Designing a minibinder against the flagellar chaperone FliS

The surface the binder is to cover lies along the helices in the C-terminal half of FliS, a flagellar secretion chaperone, here from Myxococcia. The binder has 71 residues and two helices joined by a loop. All structures here are computed rather than measured, and every effect reflects how a predictive model rates the interface.

Target sequence: MHNPYQSSRVLTADRGQLLLMLYDGALRFNGQAVDEIGRGQYLKALPYMRRVMAIVQELSAMLDHSRAPEICANLERLYQFVLDRIVAAQTDRSAKPLADVTRILGDLRQTWQEALEKANDKKPMERTG

Starting binder: EESEESEESEESKEKIRKLIERLRELARALRKIIENADEDDEEDEIIKIMAKNMLDIVEDILESLEEELAQ

Co-folded model of the target and the binder:
């Protein structure tokens, strides 16, 4: 017997935590790339930038377009912008485009955290008379 | 090679203009989502929160890029 409500709830909760973990990893690798470029160690920054790109591609693949196709499409466009900024950092050998990556991913992480917290707050609505 | 600095500066500004155009389109799409969200629908409320936060990100980056282009 398959219970779609349990699958959906588990996948939604696990996807929320997985998303936060992926954002944290991407932010950490991006910061390491910035540090290595700042030290003149461009070759050491390349693997970190590749890891950020891989994580962003995974974040894009995790989107559930069936529920909110418009916001998912716009989120994908924002992820593509992030990927393009990482490529620009590689081409320019510069950490400057990576500041956009930090800003976008950091604020998106906060957005997901707020959305997850709001979903939990709505469950205890029996309080207050 | 003799005009590389001039071509690099103009190429950099053109990259910024393209980024601005893409972000303005994204901001417009996000504003439509916010305007169309039904306040009585709890799923639309979460979508509205996401769209508003994404719009804030986009507008902050746009402001930075527009300042950079003006230099």
């Amino acid at each position: 017997m398959h219970n779609p409500y349990q699958s959906s709830r588990v996948l939604t909760a696990d996807r929320g935590q997985l998303l936060l973990m992926l954002y944290d990893g991407a932010l950490r690798f991006n910061g390491q790339a910035v540090d290595e470029i700042g030290r003149g160690q461009y070759l050491k920054a390349l693997p970190y930038m590749r890891r950020v790109m891989a994580i962003v591609q995974e974040l894009s693949a995790m989107l559930d377009h069936s529920r909110a196709p418009e916001i998912c499409a716009n989120l994908e466009r924002l992820y593509q912008f992030v990927l393009d900024r990482i490529v620009a950092a590689q081409t320019d050998r510069s950490a400057k485009p990576l500041a956009d990556v930090t800003r976008i991913l950091g604020d998106l992480r906060q957005t997901w955290q707020e959305a997850l917290e709001k979903a939990n707050d709505k469950k205890p609505m029996e309080r207050t008379g | 090679e003799e005009s590389e600095e001039s071509e690099e500066s103009e190429e950099s500004k053109e990259k910024i203009r393209k980024l601005i155009e893409r972000l303005r389109e994204l901001a417009r799409a996000l504003r439509k989502i916010i305007e169309n969200a039904d306040e009585d629908d709890e799923e639309d409320e979460i979508i509205k929160i996401m769209a508003k936060n994404m719009l804030d990100i986009v507008e902050d980056i746009l402001e930075s890029l527009e300042e950079e282009l003006a230099q």

Every change is in the binder, and each trial is compared with the best design so far, called the reference. The first reference is the starting design. It cannot be placed reliably on FliS, so its residues have no known target contacts.

What happens with A29H+I49F+A51K, which enlarges a side chain in the binder's first helix and two in its second? The combination is predicted to be damaging. The binder still has no dependable position on FliS, and the loss cannot be pinned on any one change. The starting design stays.

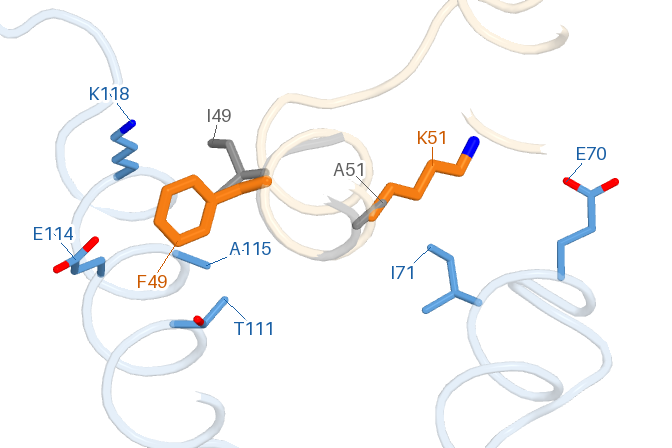
I49F+A51K near target Ile71, Thr111, Glu114, Ala115 and Lys118, with old side chains in gray, new ones in orange and target residues in blue. Throughout, dashed lines are the polar contacts of just the one model drawn; the text follows the consensus of the predictions, so the two can differ.

How does A29P+I47M+A51L fare, again changing both helices? It is a predicted loss and is dropped. The placement remains uncertain, so contacts offer no explanation. Proline lacks the backbone NH that a helix uses for hydrogen bonding, so Pro29 may contribute, but it is not tested alone.

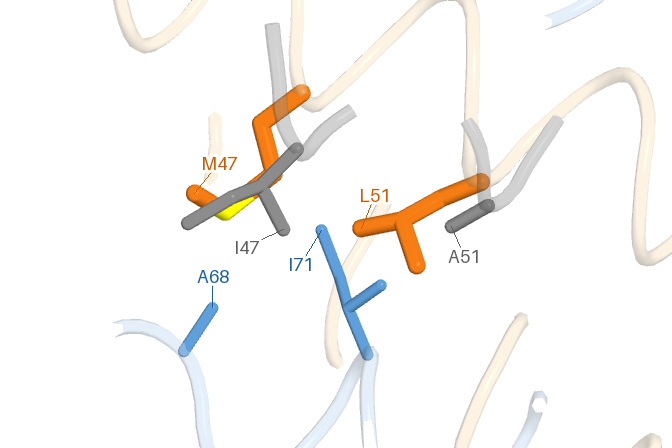
I47M+A51L with target Ala68 and Ile71.

What does L19F do, swapping a leucine in the first helix for an aromatic ring? The change is predicted to be tolerated, with no real benefit. The extra hydrophobic area does not settle the binder on FliS, and Leu19 stays.

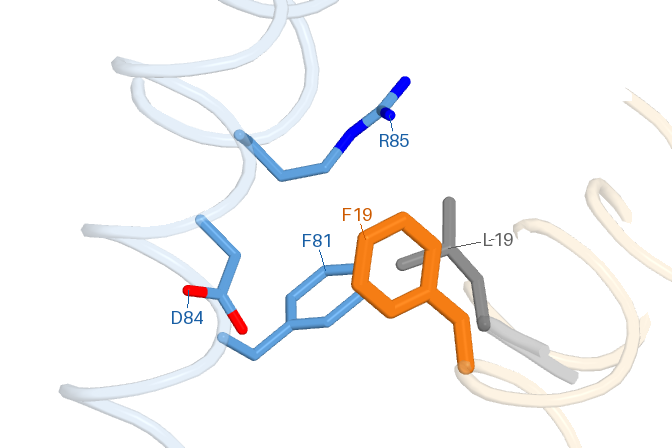
L19F with target Phe81, Asp84 and Arg85.

What follows from E45D+I61Y+E68Y, which shortens an acid and adds two tyrosines to the second helix? This set is predicted to be damaging and is discarded. No trustworthy binding mode emerges to show whether the shorter reach, the added bulk or the lost charge matters.

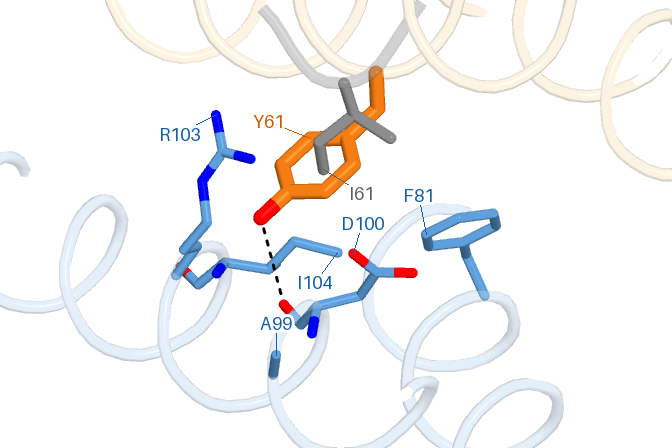
I61Y with target Phe81, Asp100, Arg103 and Ile104.

How does the design respond to R22N+E42A+M54K, which removes charges from the first helix and the loop and adds one to the second helix? The result is a predicted loss, so the reference stands. Lysine in place of a hydrophobic methionine could be costly if the site needs to be buried, though the uncertain placement leaves that a guess.

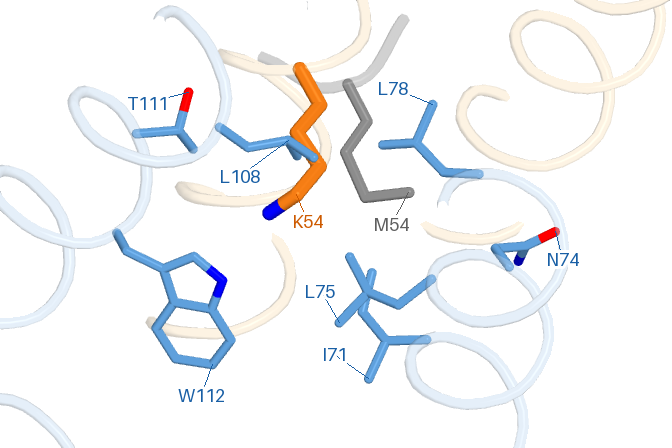
M54K with target Ile71, Leu75, Leu78, Leu108 and Trp112.

What comes of A29V+E42R+E45D, with a branched residue in the first helix, a reversed charge in the loop and a shorter acid just beyond it? Together they are predicted to be damaging, and none is kept. Valine and aspartate suit helices less well than the residues they replace, but there are no reliable contacts to explain the result.

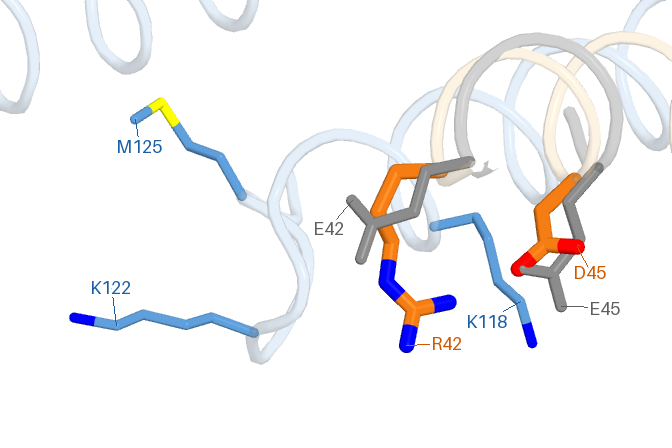
E42R+E45D with target Lys118, Lys122 and Met125.

What is the effect of L23I+L30K+E42Q, which replaces two leucines in the first helix and neutralizes the loop glutamate? A loss is predicted, and the set is dropped. The complex stays ill defined. Lys30 interrupts the helix's run of hydrophobic residues, which is one possible cause.

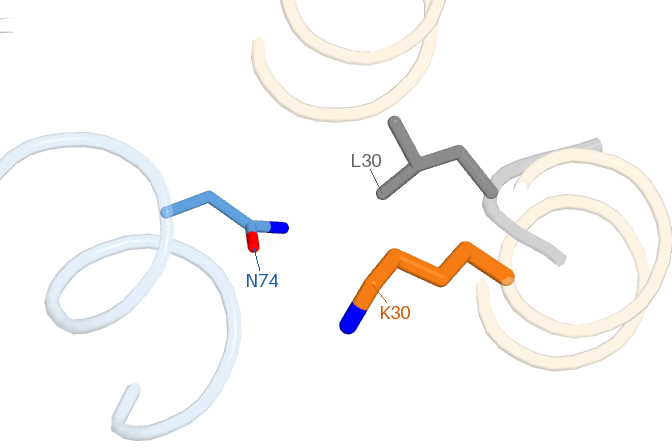
L30K beside target Asn74, with the old binder laid onto the new pose.

How does I33Y+I57N turn out, trading an isoleucine in each helix for a more polar residue? The pair is predicted to be damaging and is not adopted. Either change might disturb hydrophobic packing, but without a credible placement the cause stays open.

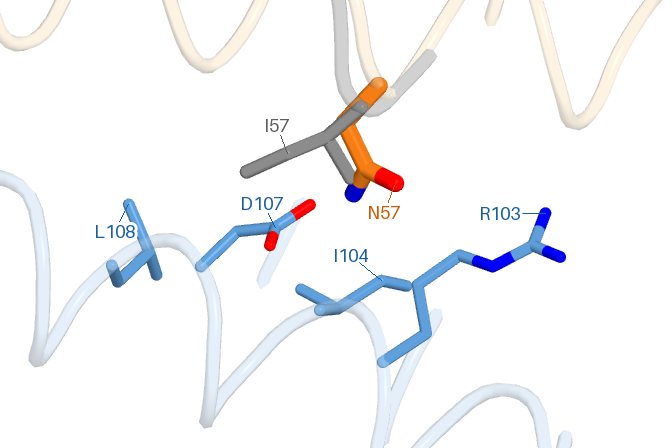
I57N with target Arg103, Ile104, Asp107 and Leu108.

What happens with L19F+L30V+M54L, which reshapes side chains in both helices while keeping them hydrophobic? This is a predicted loss, leaving the reference unchanged, and again no contacts can be trusted. Since L19F alone is neutral, suspicion falls on Val30 or Leu54, which may fit less well despite their similar chemistry.

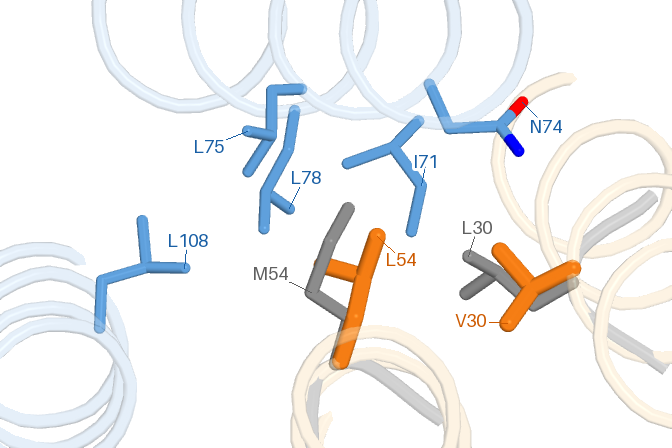
L30V+M54L with target Ile71, Asn74, Leu75, Leu78 and Leu108.

What does I49F do by itself, replacing a second-helix isoleucine that has no established target contact? It brings a large predicted gain and becomes the reference. The binder now takes a well-defined position, with Phe49 resting against target Glu114, Ala115 and Lys118. The ring probably covers the small alanine and the hydrocarbon stems of its charged neighbors better than isoleucine can. The first trial also contains I49F, so its companions there, A29H and A51K, apparently mask the benefit, singly or together.

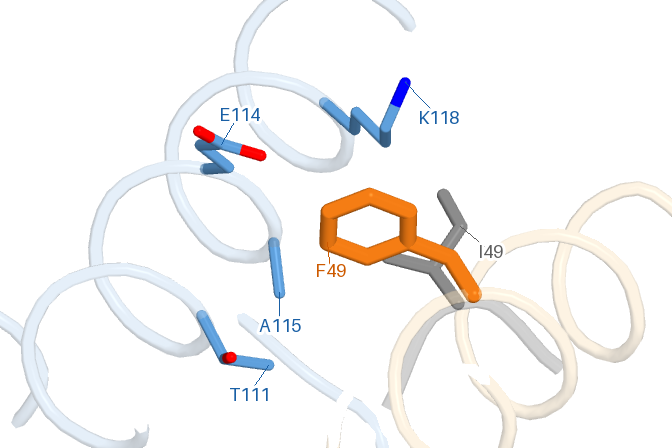
I49F with target Thr111, Glu114, Ala115 and Lys118.

How does A29S+D60G fare, when Ala29 only grazes target Asn74 and Arg77, and Asp60 forms a salt bridge with target Arg103? The pair is predicted to be advantageous, and both changes join the reference. Ser29 hydrogen bonds to target Asn74, while Gly60 hydrogen bonds to target Arg103 through its backbone. A hydroxyl may add a polar contact at little cost in space, and the salt bridge appears dispensable. The credit cannot be divided between the two.

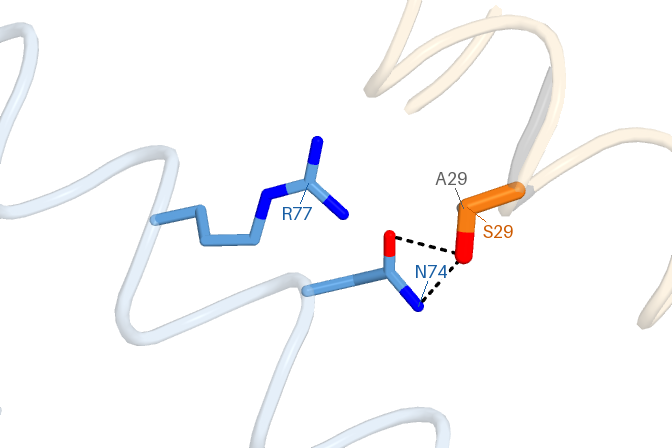
A29S with target Asn74 and Arg77.

What follows from L19W+R22S+N53T, where Leu19 lies against target Phe81 and Arg85, Arg22 pairs with target Asp84, and Asn53 touches target Thr111? The predicted loss is large, and the changes are discarded. Trp19 keeps the leucine's partners and reaches target Asp84, while Ser22 merely brushes target Arg77. Thr53 hydrogen bonds to target Thr111 and also meets target Asp107. Elsewhere, binder Ile47 gains contact with target Ile71, and binder Met54 with target Leu78. Losing the Arg22 salt bridge is a plausible cause, though the bulky tryptophan or the threonine could share the blame. Added contacts do not guarantee a better prediction.

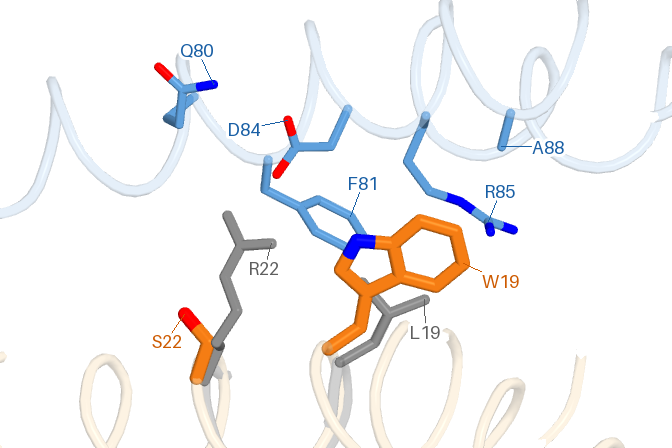
L19W+R22S with target Gln80, Phe81, Asp84 and Arg85.

What comes of N36K+E42A+L65F, given that Asn36 and Leu65 have no consistent target partner and Glu42 rests against target Lys122? A gain is predicted, and all three changes are carried forward. Lys36 forms a salt bridge with target Glu70, and Phe65 packs against target Phe81. Ala42 makes no steady contact, and binder Leu19 loses touch with target Arg85. The new charge pair and aromatic contact, at opposite ends of the binder's helices, may outweigh what is given up, although neither is tested separately.

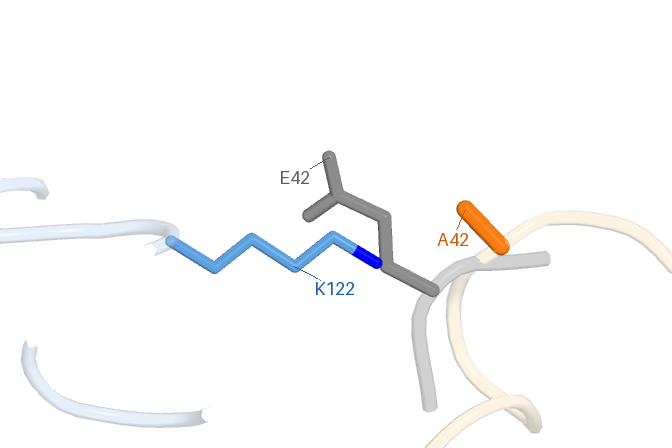
E42A with target Lys122.

What is the effect of I33A+N53K, when Ile33 packs against target Glu70 and Ile71, and Asn53 against target Thr111? The pair is predicted to be damaging, so the reference holds. Ala33 only skims target Glu70 and Asn74. Lys53 still touches target Thr111, but binder Phe49 loses the contact it has with that threonine in the reference. Either thinner packing at position 33 or a long lysine unsettling the neighboring ring could be responsible.

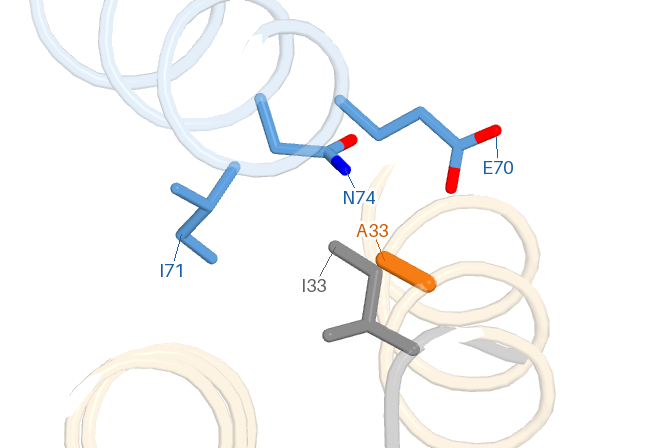
I33A with target Glu70, Ile71 and Asn74.

How does the design respond to L26Y, at a leucine nestled against target Asn74, Arg77 and Leu78? The change is predicted to be tolerated, and with nothing gained Leu26 stays. Tyr26 keeps target Arg77 but exchanges the other partners for target Phe81. Binder Ile47 now meets target Ile71, and binder Met54 meets target Leu78. The interface seems to absorb the larger ring by trading contacts roughly evenly.

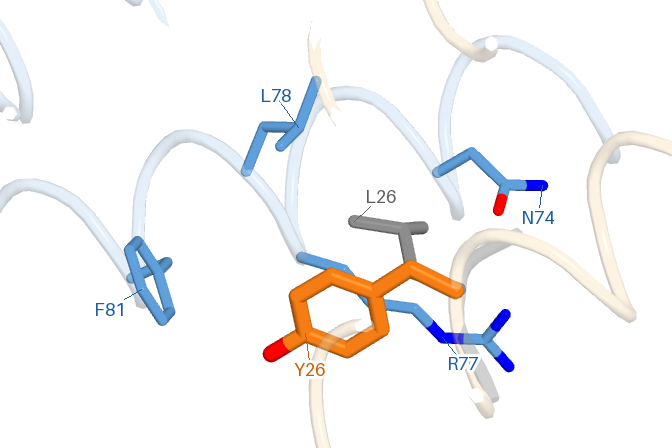
L26Y with target Asn74, Arg77, Leu78 and Phe81.

What happens with E45K+F65D, where Glu45 forms a salt bridge with target Lys122 and Phe65 sits against target Phe81? The pair is predicted to be severely damaging and is dropped. Lys45 finds no steady partner, Asp65 lies close to the like charge of target Asp100, and binder Ile46 loses contact with target Ala119. Broken charge pairing, lost aromatic packing and repulsion between acids could all contribute.

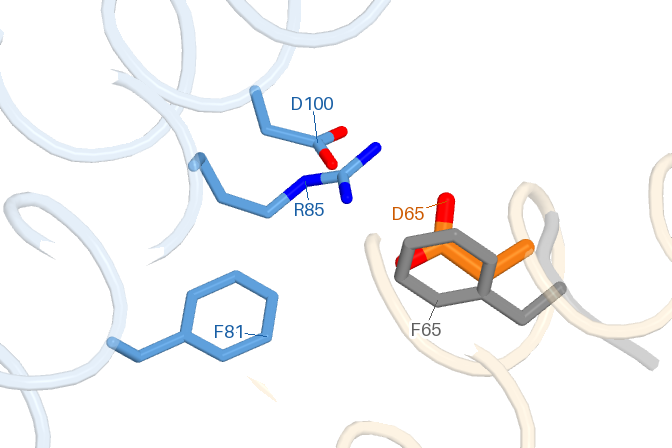
F65D with target Phe81, Arg85 and Asp100.

How does L19I+I33A turn out, with Leu19 touching target Phe81 and Ile33 touching target Glu70 and Ile71? It is predicted to be tolerated and does not displace the reference. Ile19 keeps target Phe81, while Ala33 again only grazes target Glu70 and Asn74. The binder's Arg22, Ile47 and Phe65 gain contacts with target Phe81, Ile71 and Asp100, respectively, and the salt bridge from binder Glu45 to target Lys122 disappears. Unless these shifts compensate, neither Ile33 nor that bridge is essential. This points toward N53K and F65D as the costlier members of their earlier pairs, without proving it.

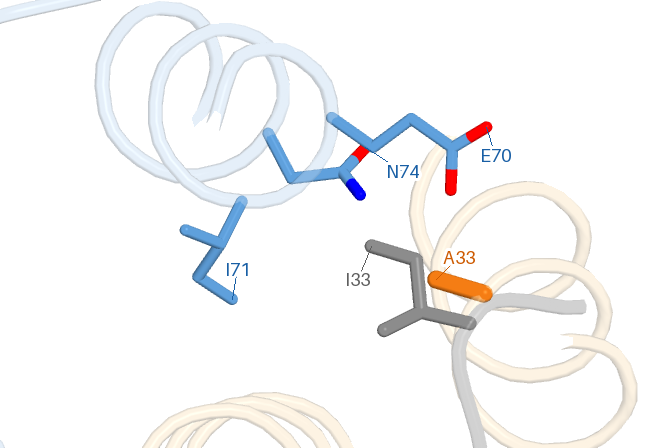
I33A with target Glu70, Ile71 and Asn74.

The best design overall carries A29S+N36K+E42A+I49F+D60G+L65F. It is a large predicted gain over the start and has a confidently modelled interface.

Final binder: EESEESEESEESKEKIRKLIERLRELARSLRKIIEKADEDDAEDEIIKFMAKNMLDIVEGILESFEEELAQ

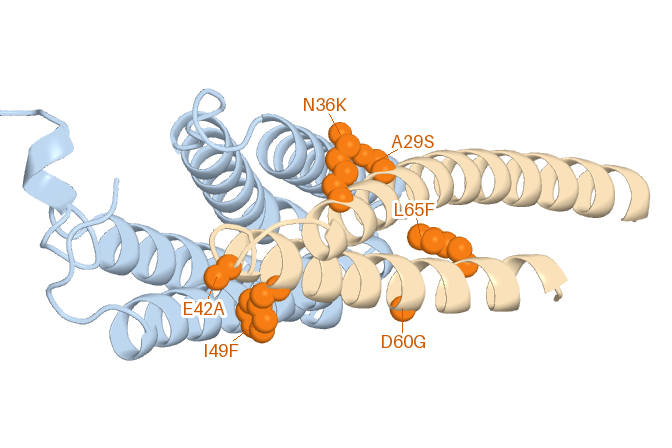
The whole final complex, with FliS in pale blue, the binder in pale orange and side chains that differ from the start as orange spheres.

What, then, does this target want from a binder? Above all, the predictions favor phenylalanine at binder position 49, lying across target Thr111, Glu114, Ala115 and Lys118, the only gain traced to a single change. The modelled interface also rests on hydrophobic side chains. Binder Met50, Met54 and Ile57 cover a patch that includes target Ile71, Leu75, Ile104, Leu108 and Trp112, while binder Leu26 and Leu30 lie against target Asn74. Binder Leu19, Leu23, Ile61 and Phe65 gather around target Phe81.

Around this core, the favored design matches charges: binder Arg22 with target Asp84, binder Lys36 with target Glu70, binder Glu45 with target Lys122, and binder Glu68 with target Lys96. Small residues supply hydrogen bonds, from binder Ser29 to target Asn74 and from binder Ser64 and the Gly60 backbone to target Arg103. There appears to be some latitude at binder positions 19, 26 and 33.

The predictions argue against an acid at binder position 65, near target Asp100, and against giving up Arg22 or Asn53. More tentatively, they disfavor charged or polar residues at binder positions 30, 54 and 57. Each of these cautions comes from changes made in combination, so none is established on its own.